Design review of a minibinder against an alphaproteobacterial plasmid stabilization protein

A phenylalanine on the first strand of the target, a plasmid stabilization protein from Alphaproteobacteria, was the landmark of this site. Around it lay strand and helix residues that mixed aliphatic side chains with lysines and arginines. All structures and binding effects described here came from computation rather than measurement, and may be mistaken.

Target sequence: MKIVFLEATTRDILWFRYYYRSVFPEGSAKAAAHLKGIQRTLAANPYAGHKSEACENVRELSITRTPFTLIYRVAPTRIEVLRLWDTRQGNGF

Starting binder, 65 residues: NPPPMTLAQARQKIKNIKEDAAWLVEAAEEYGGDDPLQIALIKKVRAQQRLDIVQVRADYIRENQ

Modelled complex:
């Protein structure tokens, strides 16, 4: 299934890059594989994420071994990625 | 109060901007590169890259005059 990143994700992906360049560089070798792996999972199984409690018709899929979660929805012809959310922002409420 | 940006720092910022844009484009193209929304996003990313590079150069010149 086709995957499209909506405009709000550009800043999220830049943060993901910065995180693995500056905050956790030990993980940088695997960062591209994590992002590719989650896209492969979603393309093969659009409903792999769990339903979001915050928003109807939105799903959340955590990227294994990272603090990042994809926030997305399944549209008729494509998967639409709304956010790449760093769970450390606002964590610990 | 911080010291002016050096030429080496400006070059590194520009390198980072180029790499970030390339990575965004690669991610966007992998599974959706022919979608009209994705094509538009890629164009915006490349336009923003150009603006950001101009801004780094302008900042460097201003801080070193």
């Amino acid at each position: 299934m086709k995957i499209v990143f909506l405009e709000a994700t550009t800043r999220d992906i830049l943060w993901f890059r910065y995180y693995y360049r500056s905050v956790f560089p030990e993980g940088s070798a695997k960062a591209a594989a994590h992002l590719k792996g989650i896209q492969r999972t979603l393309a093969a199984n659009p409903y792999a994420g769990h339903k979001s409690e915050a928003c109807e018709n939105v799903r959340e899929l955590s990227i294994t071994r990272t603090p990042f979660t994809l926030i997305y929805r399944v549209a008729p012809t494509r998967i639409e990625v709304l956010r790449l959310w760093d769970t450390r922002q606002g964590n610990g409420f | 109060n911080p010291p002016p940006m050096t030429l080496a720092q400006a070059r590194q910022k520009i390198k980072n901007i180029k790499e970030d844009a390339a990575w965004l484009v690669e991610a966007a193209e992998e599974y959706g590169g022919d979608d009209p929304l994705q094509i538009a996003l890629i164009k915006k990313v490349r336009a923003q890259q150009r603006l950001d590079i101009v801004q780094v150069r302008a900042d460097y010149i201003r801080e070193n005059q």

The binder met the target with two helices and the loop between them. Each mutant was compared with the reference, meaning the best design up to that point, which at first was the starting binder.

Frankly, the G32W mutant looked like a large step backward in the prediction. Gly32, in the binder's loop, had only grazed target Lys2 and Ile3, and with tryptophan there the binder could not be placed reliably. The loop may have needed the small size or backbone freedom of glycine to lie against the strand.

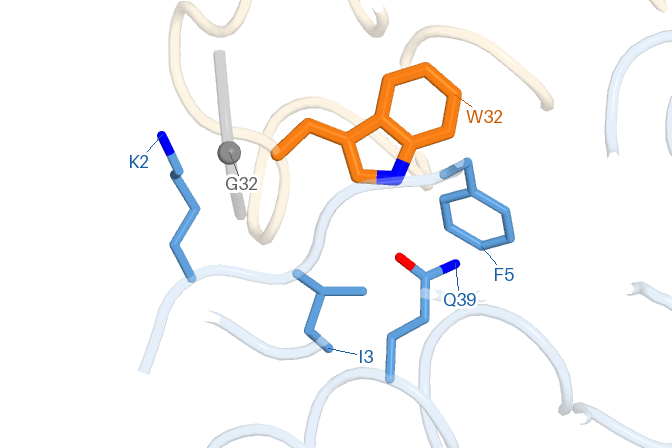
G32W beside target Lys2, Ile3, Phe5 and Gln39, with the old residue in gray, the new one in orange and target residues in blue. Throughout, dashed lines are the polar contacts of just the one model drawn; the discussion ignores those that don't recur across predictions.

In the Q38Y variant, modelled binding was far weaker than in the reference. Gln38, on the binder's second helix, had rested against target Val4 and hydrogen-bonded to the backbone of target Phe5. Tyrosine gave no trustworthy pose, perhaps because a rigid ring could not reproduce the reach and geometry of the amide.

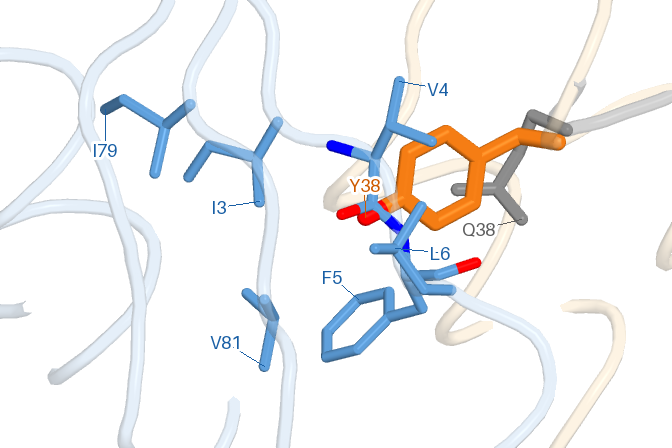
Q38Y laid onto the reference pose, near target Ile3, Val4, Phe5 and Leu6.

For Y31A, the model expected binding to fall sharply. Tyr31, in the binder's loop, had formed a backbone-to-backbone hydrogen bond with target Ile3 and lain against target Ile3, Gln39, Arg40 and Ala43. The alanine mutant found no dependable placement. Alanine has the same backbone groups, so the missing side-chain packing was the likelier cause.

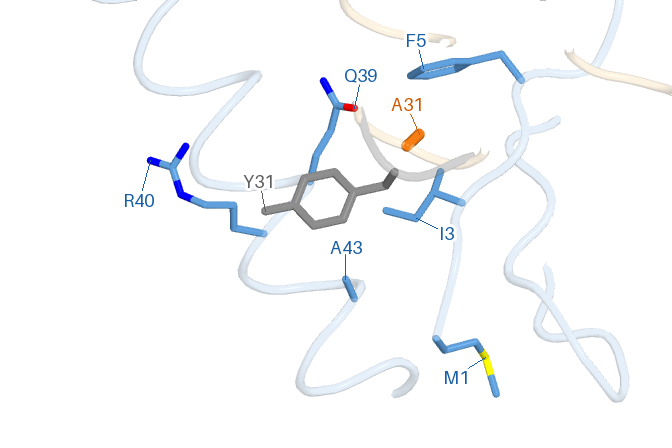
Y31A among target Ile3, Gln39, Arg40 and Ala43.

The model suggested that Q38I left affinity far lower than before. Isoleucine has no polar group to replace the glutamine's hydrogen bond to the backbone of target Phe5, and the pose was again uncertain. Taken with the tyrosine result, this hinted that binder position 38 needed the amide more than hydrophobic bulk.

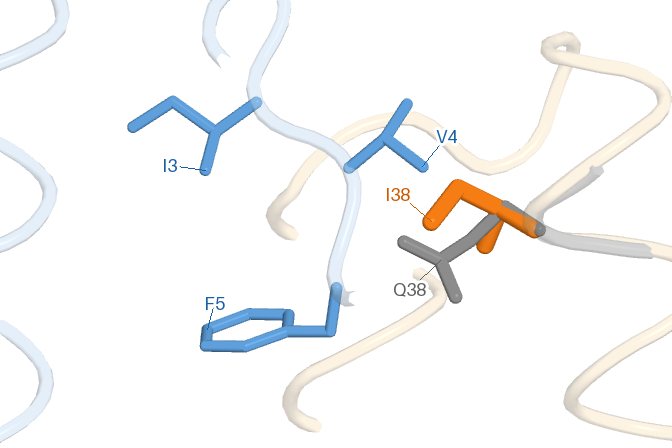
Q38I laid onto the reference pose, beside target Ile3, Val4 and Phe5.

The thing to know about D35A was that it greatly weakened the predicted interaction. Asp35, in the binder's loop, had touched target Lys2 and Val4 and formed salt bridges with target Lys2 and Arg78. With alanine no convincing complex emerged, which suggested that the carboxylate helped fix the loop on this basic patch.

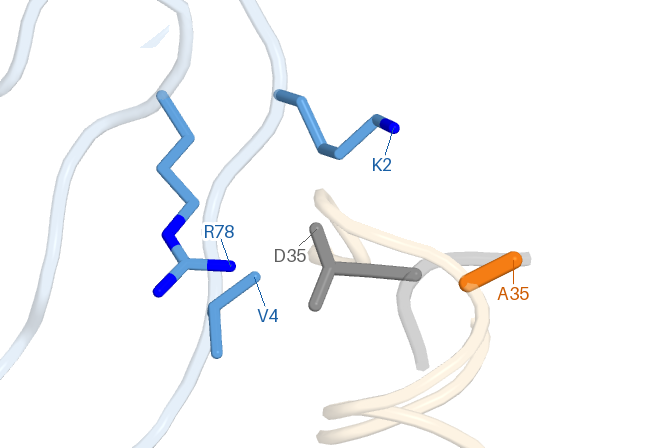
D35A laid onto the reference pose, with target Lys2, Val4 and Arg78.

Predicted affinity for the A27L variant went up by a wide margin. Ala27, on the binder's first helix, had scarcely reached target Phe5 and Gln39. Leucine packed against target Phe5, Leu35 and Gln39 and made a backbone hydrogen bond to that glutamine. It apparently filled a hydrophobic space that alanine had left empty, outweighing the loss of a salt bridge between binder Asp34 and target Lys2. This mutant became the reference.

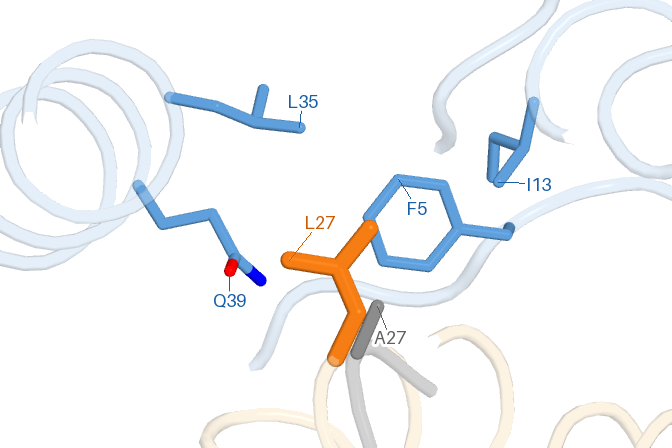
A27L with target Phe5, Ile13, Leu35 and Gln39.

The D20I/E26Y mutant looked, as modelled, like a long step backward. On the binder's first helix, Asp20 had contacted target Leu14 and formed salt bridges with target Arg17 and Arg21, while Glu26 had paired with target Lys36. Without these acids the binder had no reliable pose. Lost charge pairing was a plausible reason, but the blame could not be divided between the edits.

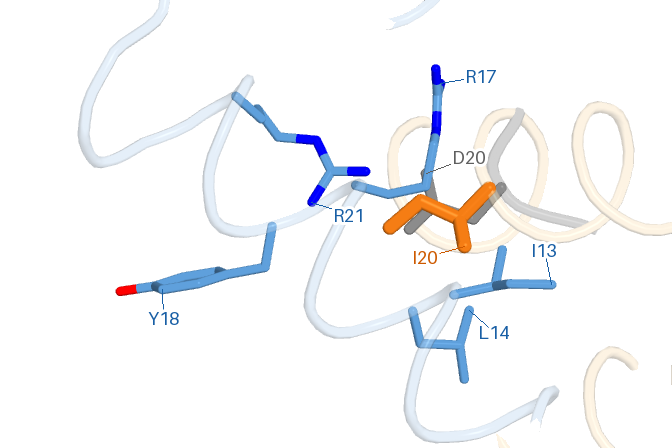
D20I laid onto the reference pose, near target Leu14, Arg17 and Arg21.

In the A28F variant, the computed bond with the target was stronger than in the reference. Ala28, on the binder's first helix, had only brushed target Ile3 and Phe5, whereas phenylalanine settled against target Phe5 and Ile13. Binder Leu24 gained contact with target Leu14, and binder Leu41 drew away from target Phe5 and Thr10. The ring probably extended the hydrophobic cluster around binder Leu27. The reference now carried A27L/A28F.

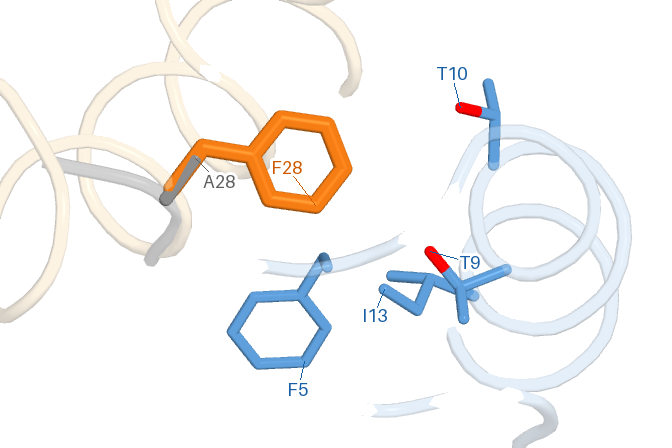
A28F with target Phe5, Thr9, Thr10 and Ile13.

For D20W, the model expected binding to drop steeply. Tryptophan still touched target Arg17 but gave up the aspartate's salt bridges to target Arg17 and Arg21. Its neighbours suffered too, as binder Trp23 lost target Ile13 and Arg17, and binder Leu24 lost target Leu14. This single edit suggested that a small acid suited these arginines better than a large hydrophobic group.

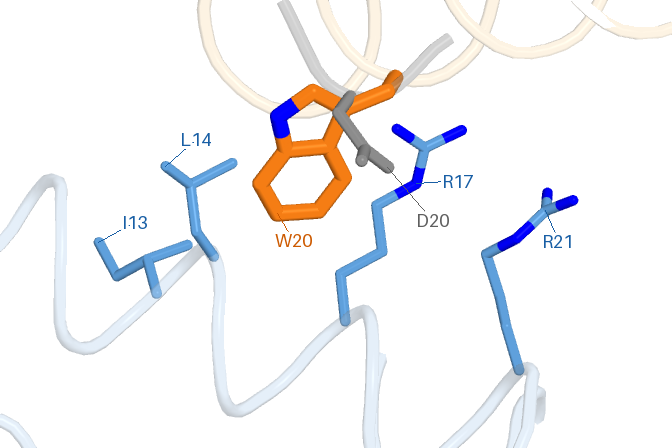
D20W with target Ile13, Leu14, Arg17 and Arg21.

The model suggested that F28I left affinity much lower than before. Isoleucine at binder position 28 kept contact with target Phe5 but no longer reached target Ile13, and the return of binder Leu41 to target Phe5 and Thr10 did not compensate. Since alanine had also ranked below phenylalanine, the reach or flat shape of the ring seemed to matter.

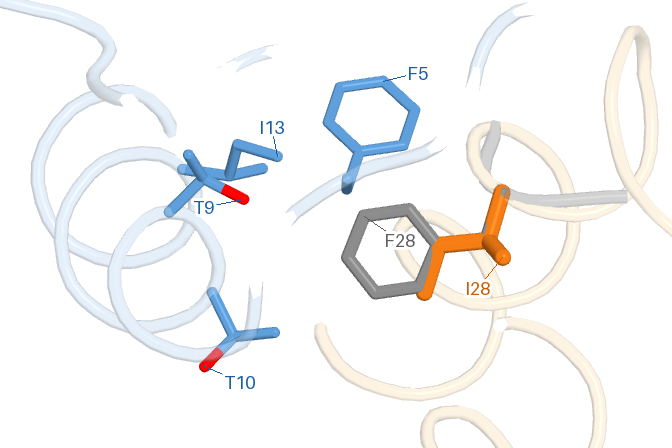
F28I with target Phe5, Thr9, Thr10 and Ile13.

The main point about Y31V was that it severely weakened the modelled interaction. Valine touched target Ile3, Phe5 and Gln39, but lacked the tyrosine's backbone bond to target Ile3 and its contacts with target Arg40 and Ala43. The binder's first helix also lost contacts, including the salt bridge from Glu26 to target Lys36. A short, branched side chain may have seated the loop differently.

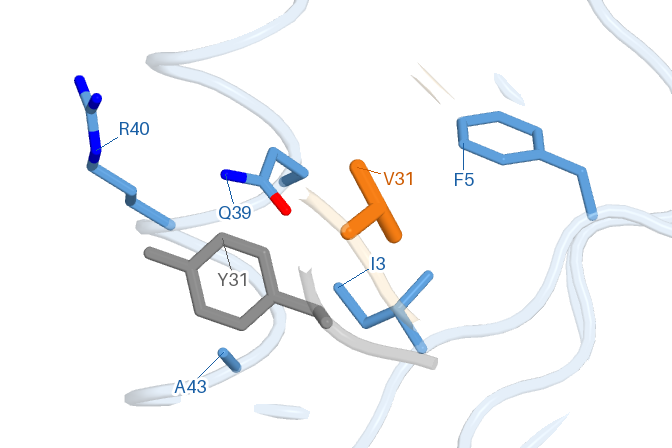
Y31V among target Ile3, Phe5, Gln39, Arg40 and Ala43.

Predicted affinity for the D20F/L41K variant went down a long way. Binder Phe20 lay against target Leu14 and Arg17 without the aspartate's salt bridges. On the binder's second helix, Leu41 had simply touched target Glu7, whereas lysine formed a salt bridge with it, hydrogen-bonded to target Thr10 and contacted target Phe5. The earlier D20W result made position 20 the likelier culprit, but the value of L41K alone remained unknown.

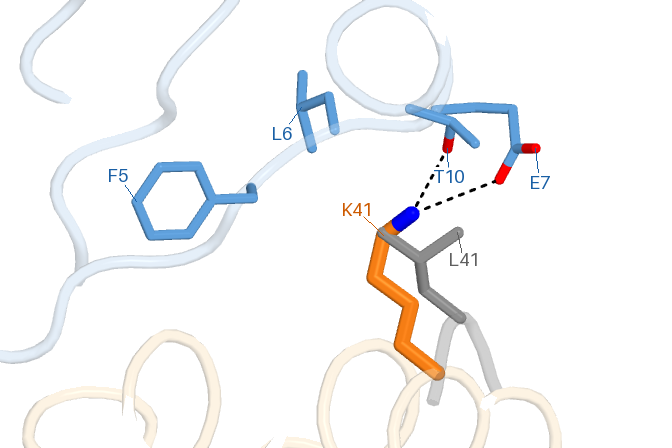
L41K with target Phe5, Leu6, Glu7 and Thr10.

Honestly, the Y31E mutant looked like a step backward in the model. Glutamate kept the backbone bond to target Ile3 and the packing against target Ile3, Gln39 and Ala43. It lost target Arg40, however, despite their opposite charges, and binder Gly32 lost a backbone bond to target Ile3. The decline was milder than with valine, perhaps because a longer side chain covered more of the tyrosine's footprint.

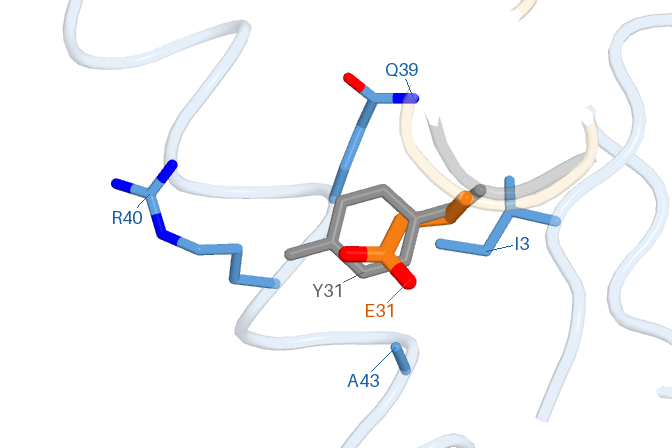
Y31E among target Ile3, Gln39, Arg40 and Ala43.

In the D34E variant, predicted binding was about as strong as in the reference. Asp34, in the binder's loop, had made only glancing contact with target Lys2, and glutamate made no lasting contact at all. Neither acid appeared to contribute much, and the reference kept aspartate.

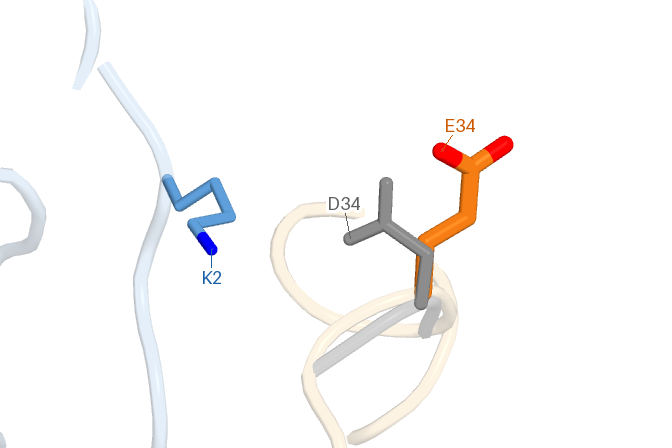
D34E beside target Lys2.

For L27F/D35L, the model expected binding to fall heavily. Binder Phe27 kept the leucine's contacts with target Phe5, Ile13 and Leu35 but lost both the packing and the hydrogen bond at target Gln39. Binder Leu35 had no stable contact in place of the aspartate's salt bridges to target Lys2 and Arg78. The pose shifted, and binder Tyr31 gained a backbone bond with target Phe5. Given D35A, losing the acid might have been enough to explain the fall, so L27F could not be judged separately.

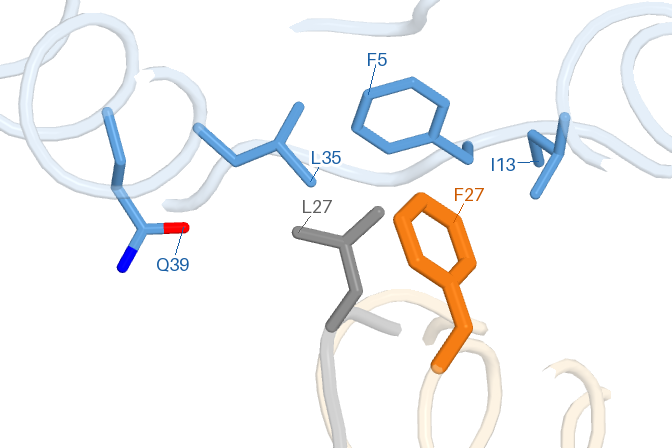
L27F with target Phe5, Ile13, Leu35 and Gln39.

The model suggested that W23F/L37D left affinity higher than before. On the binder's first helix, Phe23 kept the tryptophan's contacts with target Ile13, Arg17, Ala32 and Leu35, and traded target Phe16 for Lys36. On the second helix, Leu37 had hardly met target Val4 and Arg78, whereas aspartate formed a salt bridge with that arginine. Either edit or both could have produced the gain, and both were carried forward.

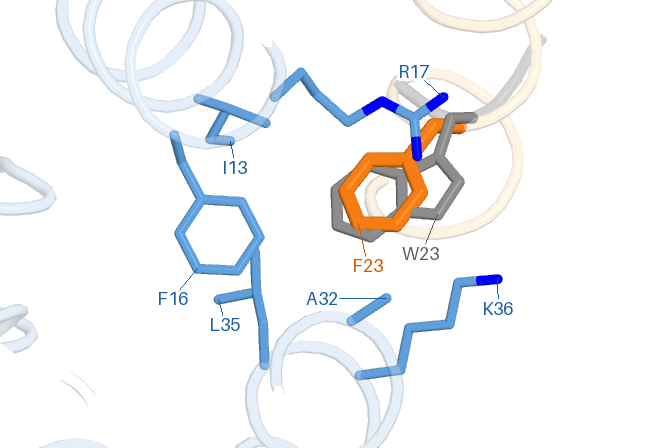
W23F with target Ile13, Phe16, Arg17, Ala32, Leu35 and Lys36.

The best design overall was W23F/A27L/A28F/L37D, which had a confidently modelled interface and ranked far above the starting binder in predicted binding.

Final binder: NPPPMTLAQARQKIKNIKEDAAFLVELFEEYGGDDPDQIALIKKVRAQQRLDIVQVRADYIRENQ

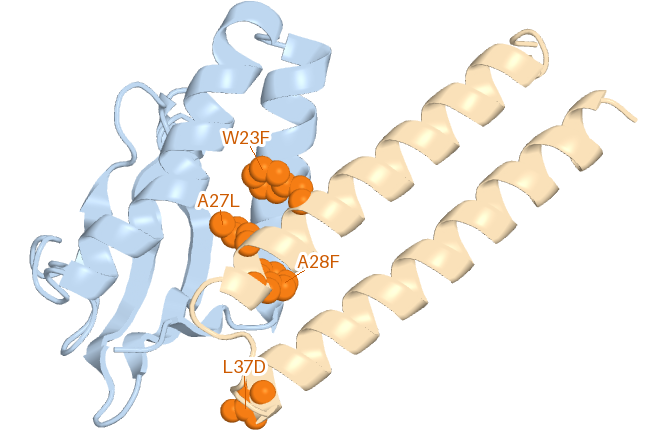
The whole final complex, with the target in pale blue, the binder in pale orange and the side chains changed by W23F/A27L/A28F/L37D as orange spheres.

The predictions favored a binder whose first helix filled the hydrophobic surface around target Phe5, Ile13 and Leu35. Leucine at binder position 27 and phenylalanine at 28 each improved predicted binding as single edits, alongside Leu24 and an aromatic ring at 23. Along the target's first strand, the preferred binder residues were Tyr31, Gly32 and Gln38, all of which hydrogen-bonded to the target backbone.

Around that core, the predictions favored acids facing the target's basic residues. The clearest cases were binder Asp20 against target Arg17 and Arg21, and binder Asp35 against target Lys2 and Arg78. Binder Glu26 and Asp37 fitted the same pattern, though those positions were varied only in double mutants. The changes to avoid in the binder, by these predictions, were hydrophobic replacements for the acids at 20 and 35, alanine at 27, alanine or isoleucine at 28, smaller side chains at 31, tryptophan at 32, and tyrosine or isoleucine in place of the amide at 38.